Reading a nanobody's interface with a bacterial killer protein

The starting design is a 117-residue nanobody that sits across the N-terminal stretch of its target, the plasmid maintenance system killer protein from Pseudomonadota. Every structure and outcome here comes from comparing computer predictions, and none has been measured.

The target sequence: MIISFRHAGLQAFFETGSKARIRPDHAARLRRILGVLDGASSIEQVRIPGYDLHKLGGNLAEFWSVKVNGNWRVIFRFDAGEVELVDYLDYH

The starting nanobody: QLQLVESGGGLVQAGGSMRLSCAASGSISSDTMGWHRQAPGKQRELVAAIFSSLERYDDSVKGRFTISRDNTKNTVYLQMNSLKVEDTAVYYCARYVYSPYSYKKYWGQGTQVTVSS

A model of the two together, with the target as the first chain:
Amino acid sequence: MIISFRHAGLQAFFETGSKARIRPDHAARLRRILGVLDGASSIEQVRIPGYDLHKLGGNLAEFWSVKVNGNWRVIFRFDAGEVELVDYLDYH
Amino acid sequence: QLQLVESGGGLVQAGGSMRLSCAASGSISSDTMGWHRQAPGKQRELVAAIFSSLERYDDSVKGRFTISRDNTKNTVYLQMNSLKVEDTAVYYCARYVYSPYSYKKYWGQGTQVTVSS
């Protein structure tokens, strides 16, 4: 269950479908990723072929990353079925 | 010091209604607030959460429970309708406080809800 966002544009896309603050060519992929995240009760349900699910380190040690397209990622904290601080960024 | 105090629990017959309250000691307007429950021998589970204008519900309570908040009173509510025996649990208020690189979850003491058939 998604309970918070870092990225306001992605939050607006999740809430209303507004593409104003996301890349429009990512919209279908983002909708699928957000649907999977919102329905996930364990992190293993996010381990989908092509997502490149992996845990981050350093200051983001509690965060996971999934691939959108190119260098773009959705990152999030996952704890006991709670999906938190969902962000959307170009990961160089 | 952040404090969360739940109230409104008790005994209710199946099919009945109950409203839980959670009073916070500080402003909650920018936080995610949630209700969890823990039945005997079970893990604590998220029931509902509210952040910004979004209300989120576990599938087991959708259409029966409503989370709301009053930011002027720093209070979160859980309206529980059409109660079932399986809703029997200790209900905990949770406050999620985020910062760029850290996060904390604060818990209330819990309030017992018992649904009798």

Residues are numbered sequentially along each chain, without an antibody scheme. The binder's T32 in CDR1, A49 and F51 in CDR2, and Y96 in CDR3 gather around target I3. Binder R56 pairs with target D38, while CDR3 also reaches the target's R6, R77, E82 and E84. Each trial changes the binder, starting from the best design so far, and is ranked against that design.

What do L54S and Y101R do together? Predicted affinity rises, and both are carried forward. In CDR2, serine trades leucine's packing against target F14 and E15 for a hydrogen bond to E15. In CDR3, the tyrosine only grazes the target and the arginine finds no stable partner. A polar group may suit the glutamate better, though neither change is tested alone.

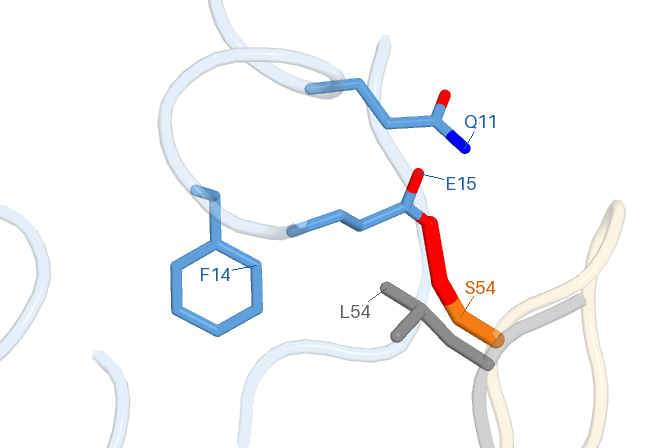
L54S beside target Q11, F14 and E15, with the old side chain gray, the new one orange and target residues blue. In every panel, a dashed line is a polar contact in that particular model; the text follows the consensus of the predictions, so the two can differ.

How about A49M with D58W, both in CDR2? Predicted affinity falls steeply. Beforehand, the alanine rests against target I3 and the aspartate brushes target M1. The variant cannot be placed reliably, so crowding by the larger side chains is only a guess.

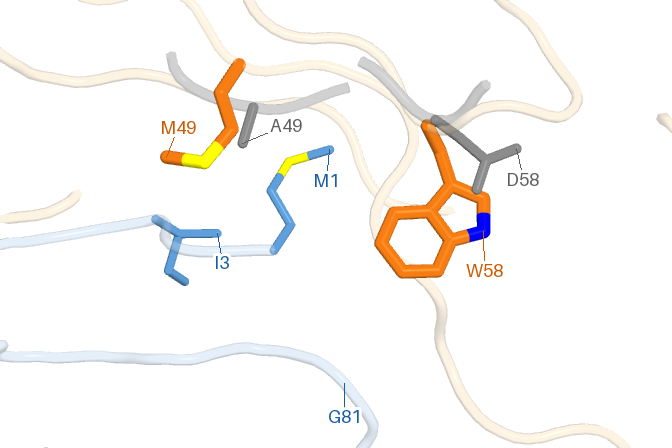
A49M and D58W near target M1, I3 and G81.

What happens with R101Y and Y103R in CDR3? This pair raises predicted affinity and becomes the best design so far. The restored tyrosine at 101 leans on target L60. Position 103 gives up a hydrogen bond to target R6 and much of its packing, but gains salt bridges to target D79 and E84, which plausibly outweigh having the target's positive R77 close by. The backbone of binder P100 also bonds to target R6.

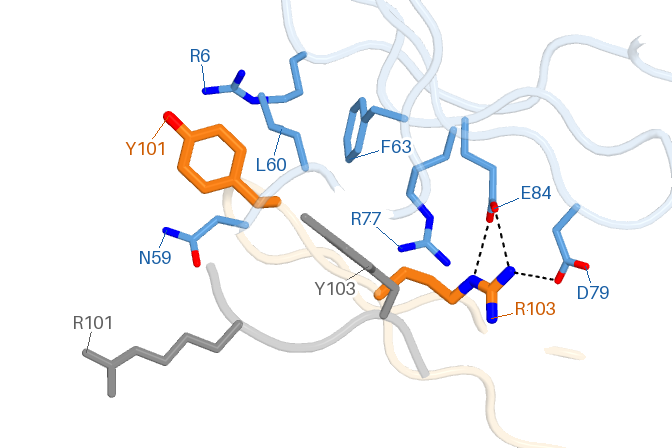
R101Y and Y103R among target R6, L60, R77, D79 and E84.

What does T32I do in CDR1? It brings a large fall in predicted affinity. Threonine lies against target I3 and hydrogen-bonds to its backbone. Isoleucine is bulkier and has no hydroxyl for that bond, a likely cause, although the variant's position on the target is uncertain.

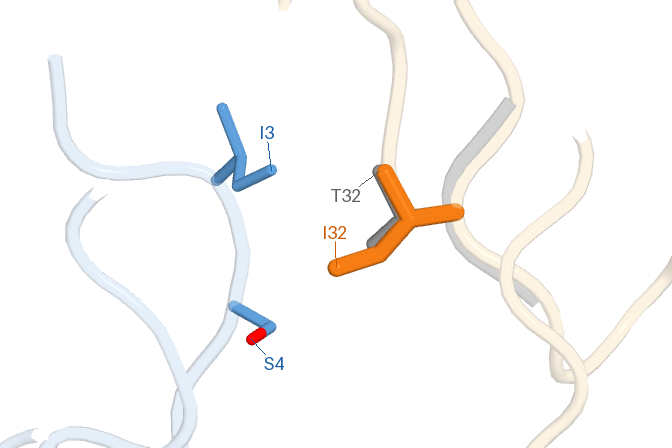
T32I by target I3 and S4, with the variant laid onto the earlier design's pose.

Where do Y98S and R103K lead? Predicted affinity holds about level, and the pair is not adopted. Serine loses the tyrosine's hydrogen bonds to target S4 and E84, and lysine lies along target E62 and R77 without the arginine's salt bridges. CDR3 seems to compensate: the backbones of binder V97 and S99 now bond to target R77, and binder P100 leaves target R6 for F63.

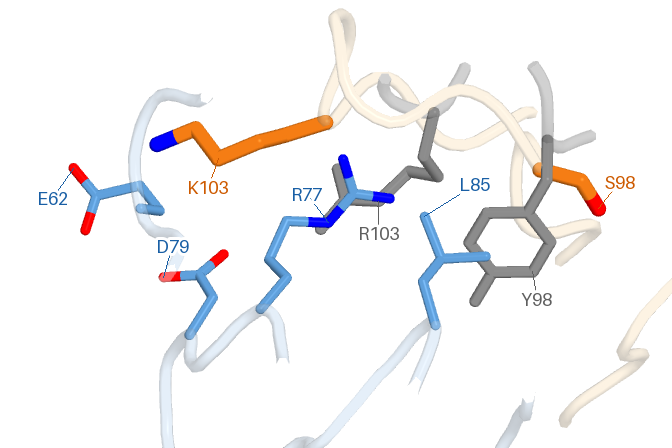
Y98S and R103K near target E62, R77, D79 and L85, with the old binder laid onto the new pose.

And F51Y combined with Y98I? Predicted affinity drops sharply. The ring at 51 keeps its place on target I3, S4 and F5 and adds Q11, while isoleucine at 98 hardly reaches the target. CDR3 gains backbone bonds to target R77 but loses contacts with R6 and L60. Either change could be responsible.

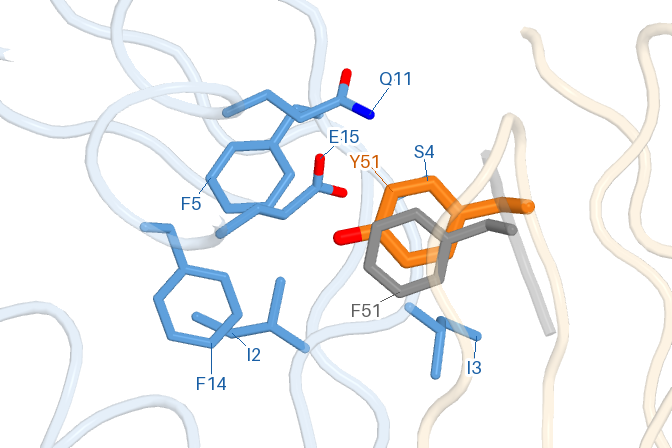
F51Y beside target I3, S4, F5 and Q11.

What does Y98T do by itself? Predicted affinity falls. Threonine only skims target L85, leaving the tyrosine's hydrogen bonds and packing at target S4 and E84 unreplaced. The loop's backbone again bonds to target R77, apparently without covering the loss. The contacts do not explain why the similar serine fares better when paired with R103K.

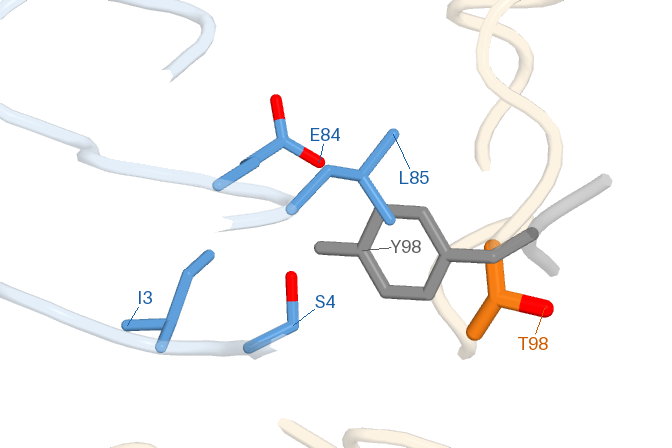
Y98T with target I3, S4, E84 and L85.

How do Y57R and Y98V fare? The result is a steep fall in predicted affinity. Position 57 in CDR2 only brushes target M1 with either side chain. Valine keeps contact with target L85 but cannot make the tyrosine's hydrogen bonds, and CDR2 loses contacts with target I3, S4 and Q11, suggesting a disturbance that spreads beyond the changed sites.

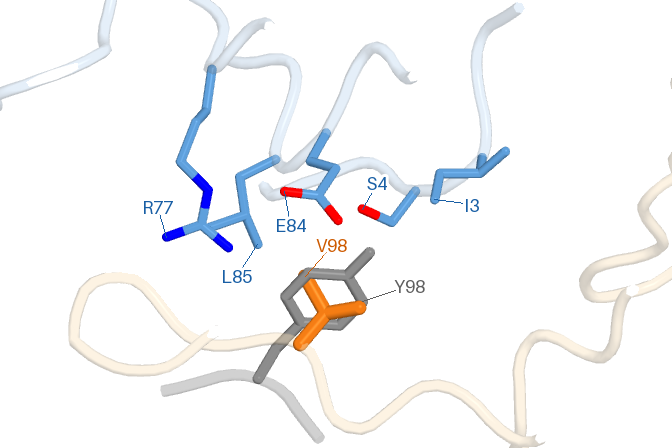
Y98V near target S4, R77, E84 and L85.

What comes of T32V with Y101Q? Predicted affinity falls a long way, and no dependable binding arrangement emerges. Valine has nearly threonine's shape but cannot bond to the backbone of target I3, which fits the reading of T32I. However, the ring that rests on target L60 is removed too, so the blame cannot be assigned.

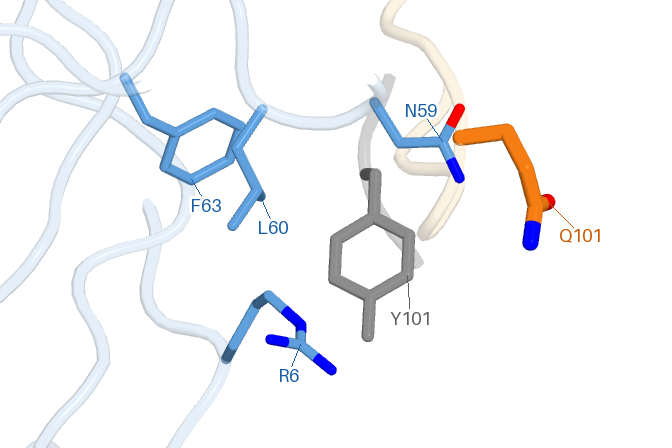
Y101Q near target R6, N59, L60 and F63, with the variant laid onto the earlier design's pose.

What about R56W in CDR2? It lowers predicted affinity greatly. The arginine lies against target M1 and F14, bonds to the backbone of I2 and forms a salt bridge with D38. A rigid, neutral tryptophan probably cannot supply that combination, though the variant has no trustworthy placement to inspect.

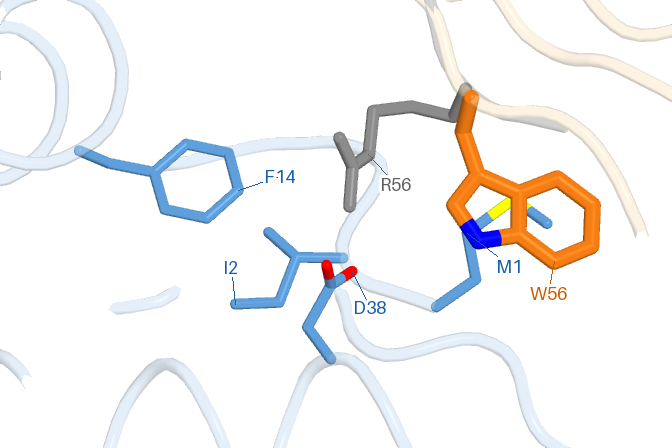
R56W among target M1, I2, F14 and D38, with the variant laid onto the earlier design's pose.

How does the design respond to Y96F and R103K? Predicted affinity plunges, leaving the binder's position unresolved. Phenylalanine lacks the hydroxyl that bonds to target E82, and lysine may not reproduce the arginine's bridges to target D79 and E84. Since R103K also appears in a level trial, suspicion leans toward Y96F, but it is never tested alone.

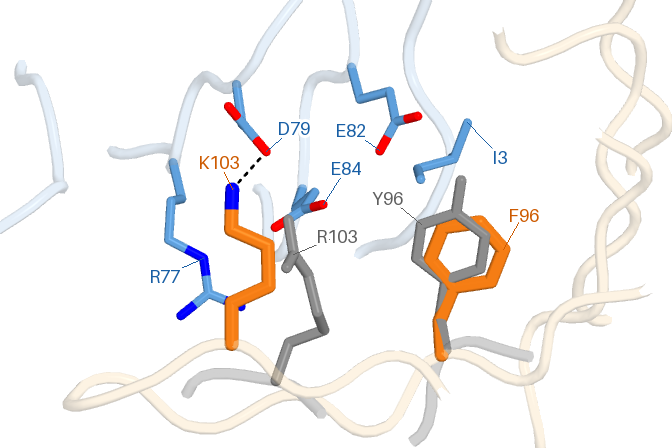
Y96F and R103K with target I3, R77, D79, E82 and E84.

What is the effect of F51I? Predicted affinity falls heavily. Phenylalanine spans target I3, S4 and F5, whereas isoleucine reaches only I3. Binder T32 also loses its packing there, and binder S52 its bond to target Q11. New polar contacts with target E15 and E82 seem a poor exchange for a broad, flat ring.

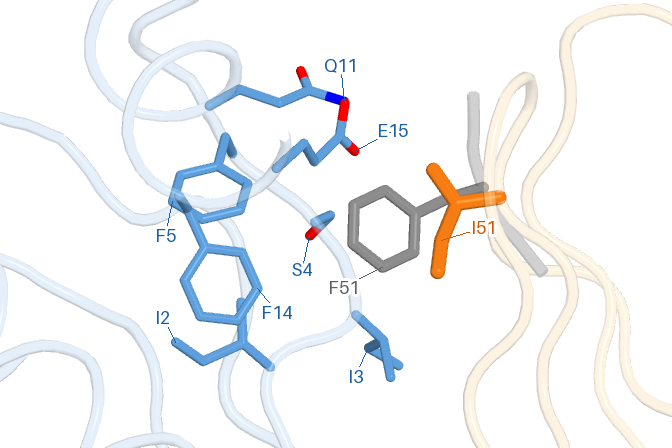
F51I beside target I3, S4, F5, Q11 and E15.

What follows from R56K and Y98L? Predicted affinity ends up far lower. Lysine keeps the salt bridge to target D38 but loses F14 and the backbone of I2. Leucine holds target L85 but lets go of S4 and E84. Each replacement does only part of the old job, and both may contribute to the fall.

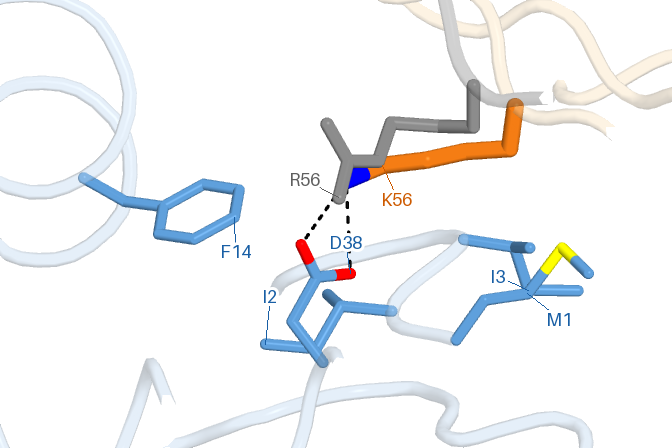
R56K near target M1, I2, F14 and D38.

What does P100D do in CDR3? Predicted affinity rises, making this the best design so far. Proline meets target R6 through a backbone hydrogen bond, while aspartate forms a salt bridge with it. Next door, binder Y101 gains a hydrogen bond to target R6 and settles against F63 and I75. Charge pairing probably helps, and removing proline's constraint may let the loop fit more closely.

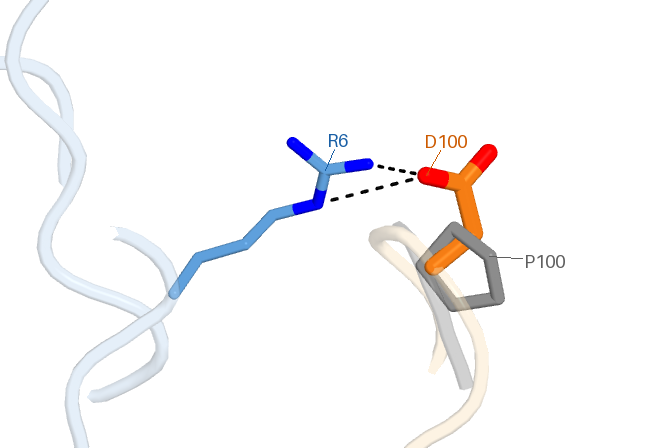
P100D beside target R6.

What if R103Y returns that position to its starting residue? Predicted affinity falls sharply. Tyrosine lies against target R77 and hydrogen-bonds to it, but the salt bridges to target D79 and E84 are gone. This lone change suggests that, in this loop, arginine's pairing with the acids is worth more than relief from a nearby like charge.

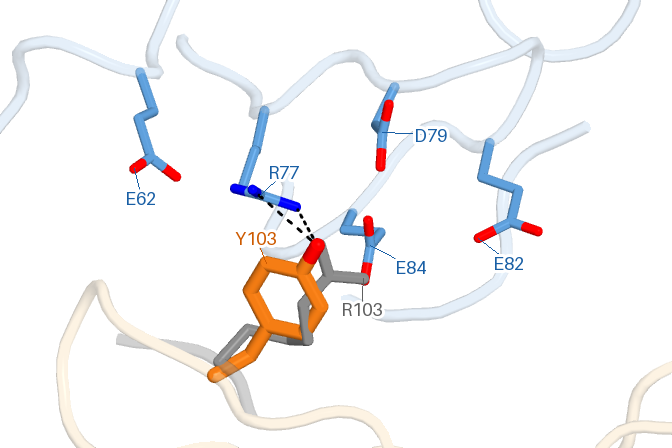
R103Y among target E62, R77, D79, E82 and E84.

How do S52G and Y101P turn out? They cause a large drop in predicted affinity. In CDR2, glycine loses the serine's hydrogen bond to target Q11. Proline makes no lasting contact where tyrosine bonds to target R6 and D87 and covers L60, F63 and I75. Binder T32 and Y96 also slip off target I3, so the cost may be spread widely.

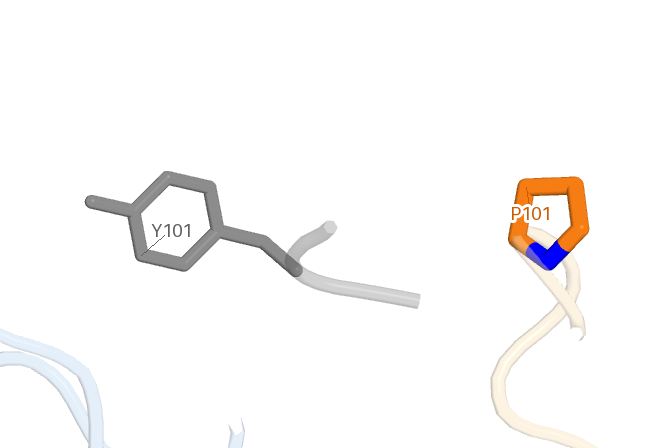
Y101P, with the old binder laid onto the new pose and no target residue close enough to draw.

The best design overall comes from the P100D trial, with predicted affinity far above the start and a confidently modelled interface. It carries L54S, P100D and Y103R, with position 101 back at its original tyrosine.

Its sequence: QLQLVESGGGLVQAGGSMRLSCAASGSISSDTMGWHRQAPGKQRELVAAIFSSSERYDDSVKGRFTISRDNTKNTVYLQMNSLKVEDTAVYYCARYVYSDYSRKKYWGQGTQVTVSS

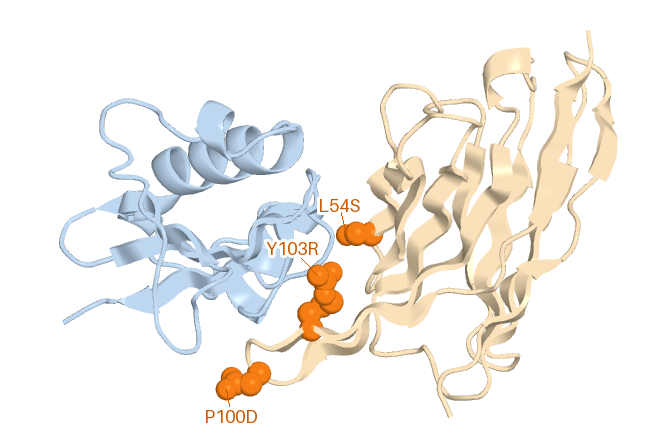
The whole final complex, with the target pale blue, the binder pale orange and the side chains that differ from the start as orange spheres.

What does this target want from a binder? The predictions favor a close fit around its N-terminal stretch. On the binder, that means threonine at 32 to bond with the backbone, a phenylalanine ring at 51, and arginine at 56 to combine packing with a salt bridge to target D38. Paired changes give less direct support for a small residue at 49, serines at 52 and 54 facing the target's helical Q11 and E15, and tyrosine at 96 facing target E82.

In CDR3, the predictions favor complementary charges alongside tyrosines: aspartate at 100 for target R6, arginine at 103 for target D79 and E84, tyrosine at 98 for target S4 and E84, and, on paired evidence, tyrosine at 101 over the target's hydrophobic L60, F63 and I75. They argue against isoleucine at 32 or 51, tryptophan at 56, tyrosine at 103, and threonine or aliphatic side chains at 98, where only serine paired with lysine at 103 breaks even. Even conservative swaps deserve caution when they keep a residue's shape or charge but give up its hydrogen bonds.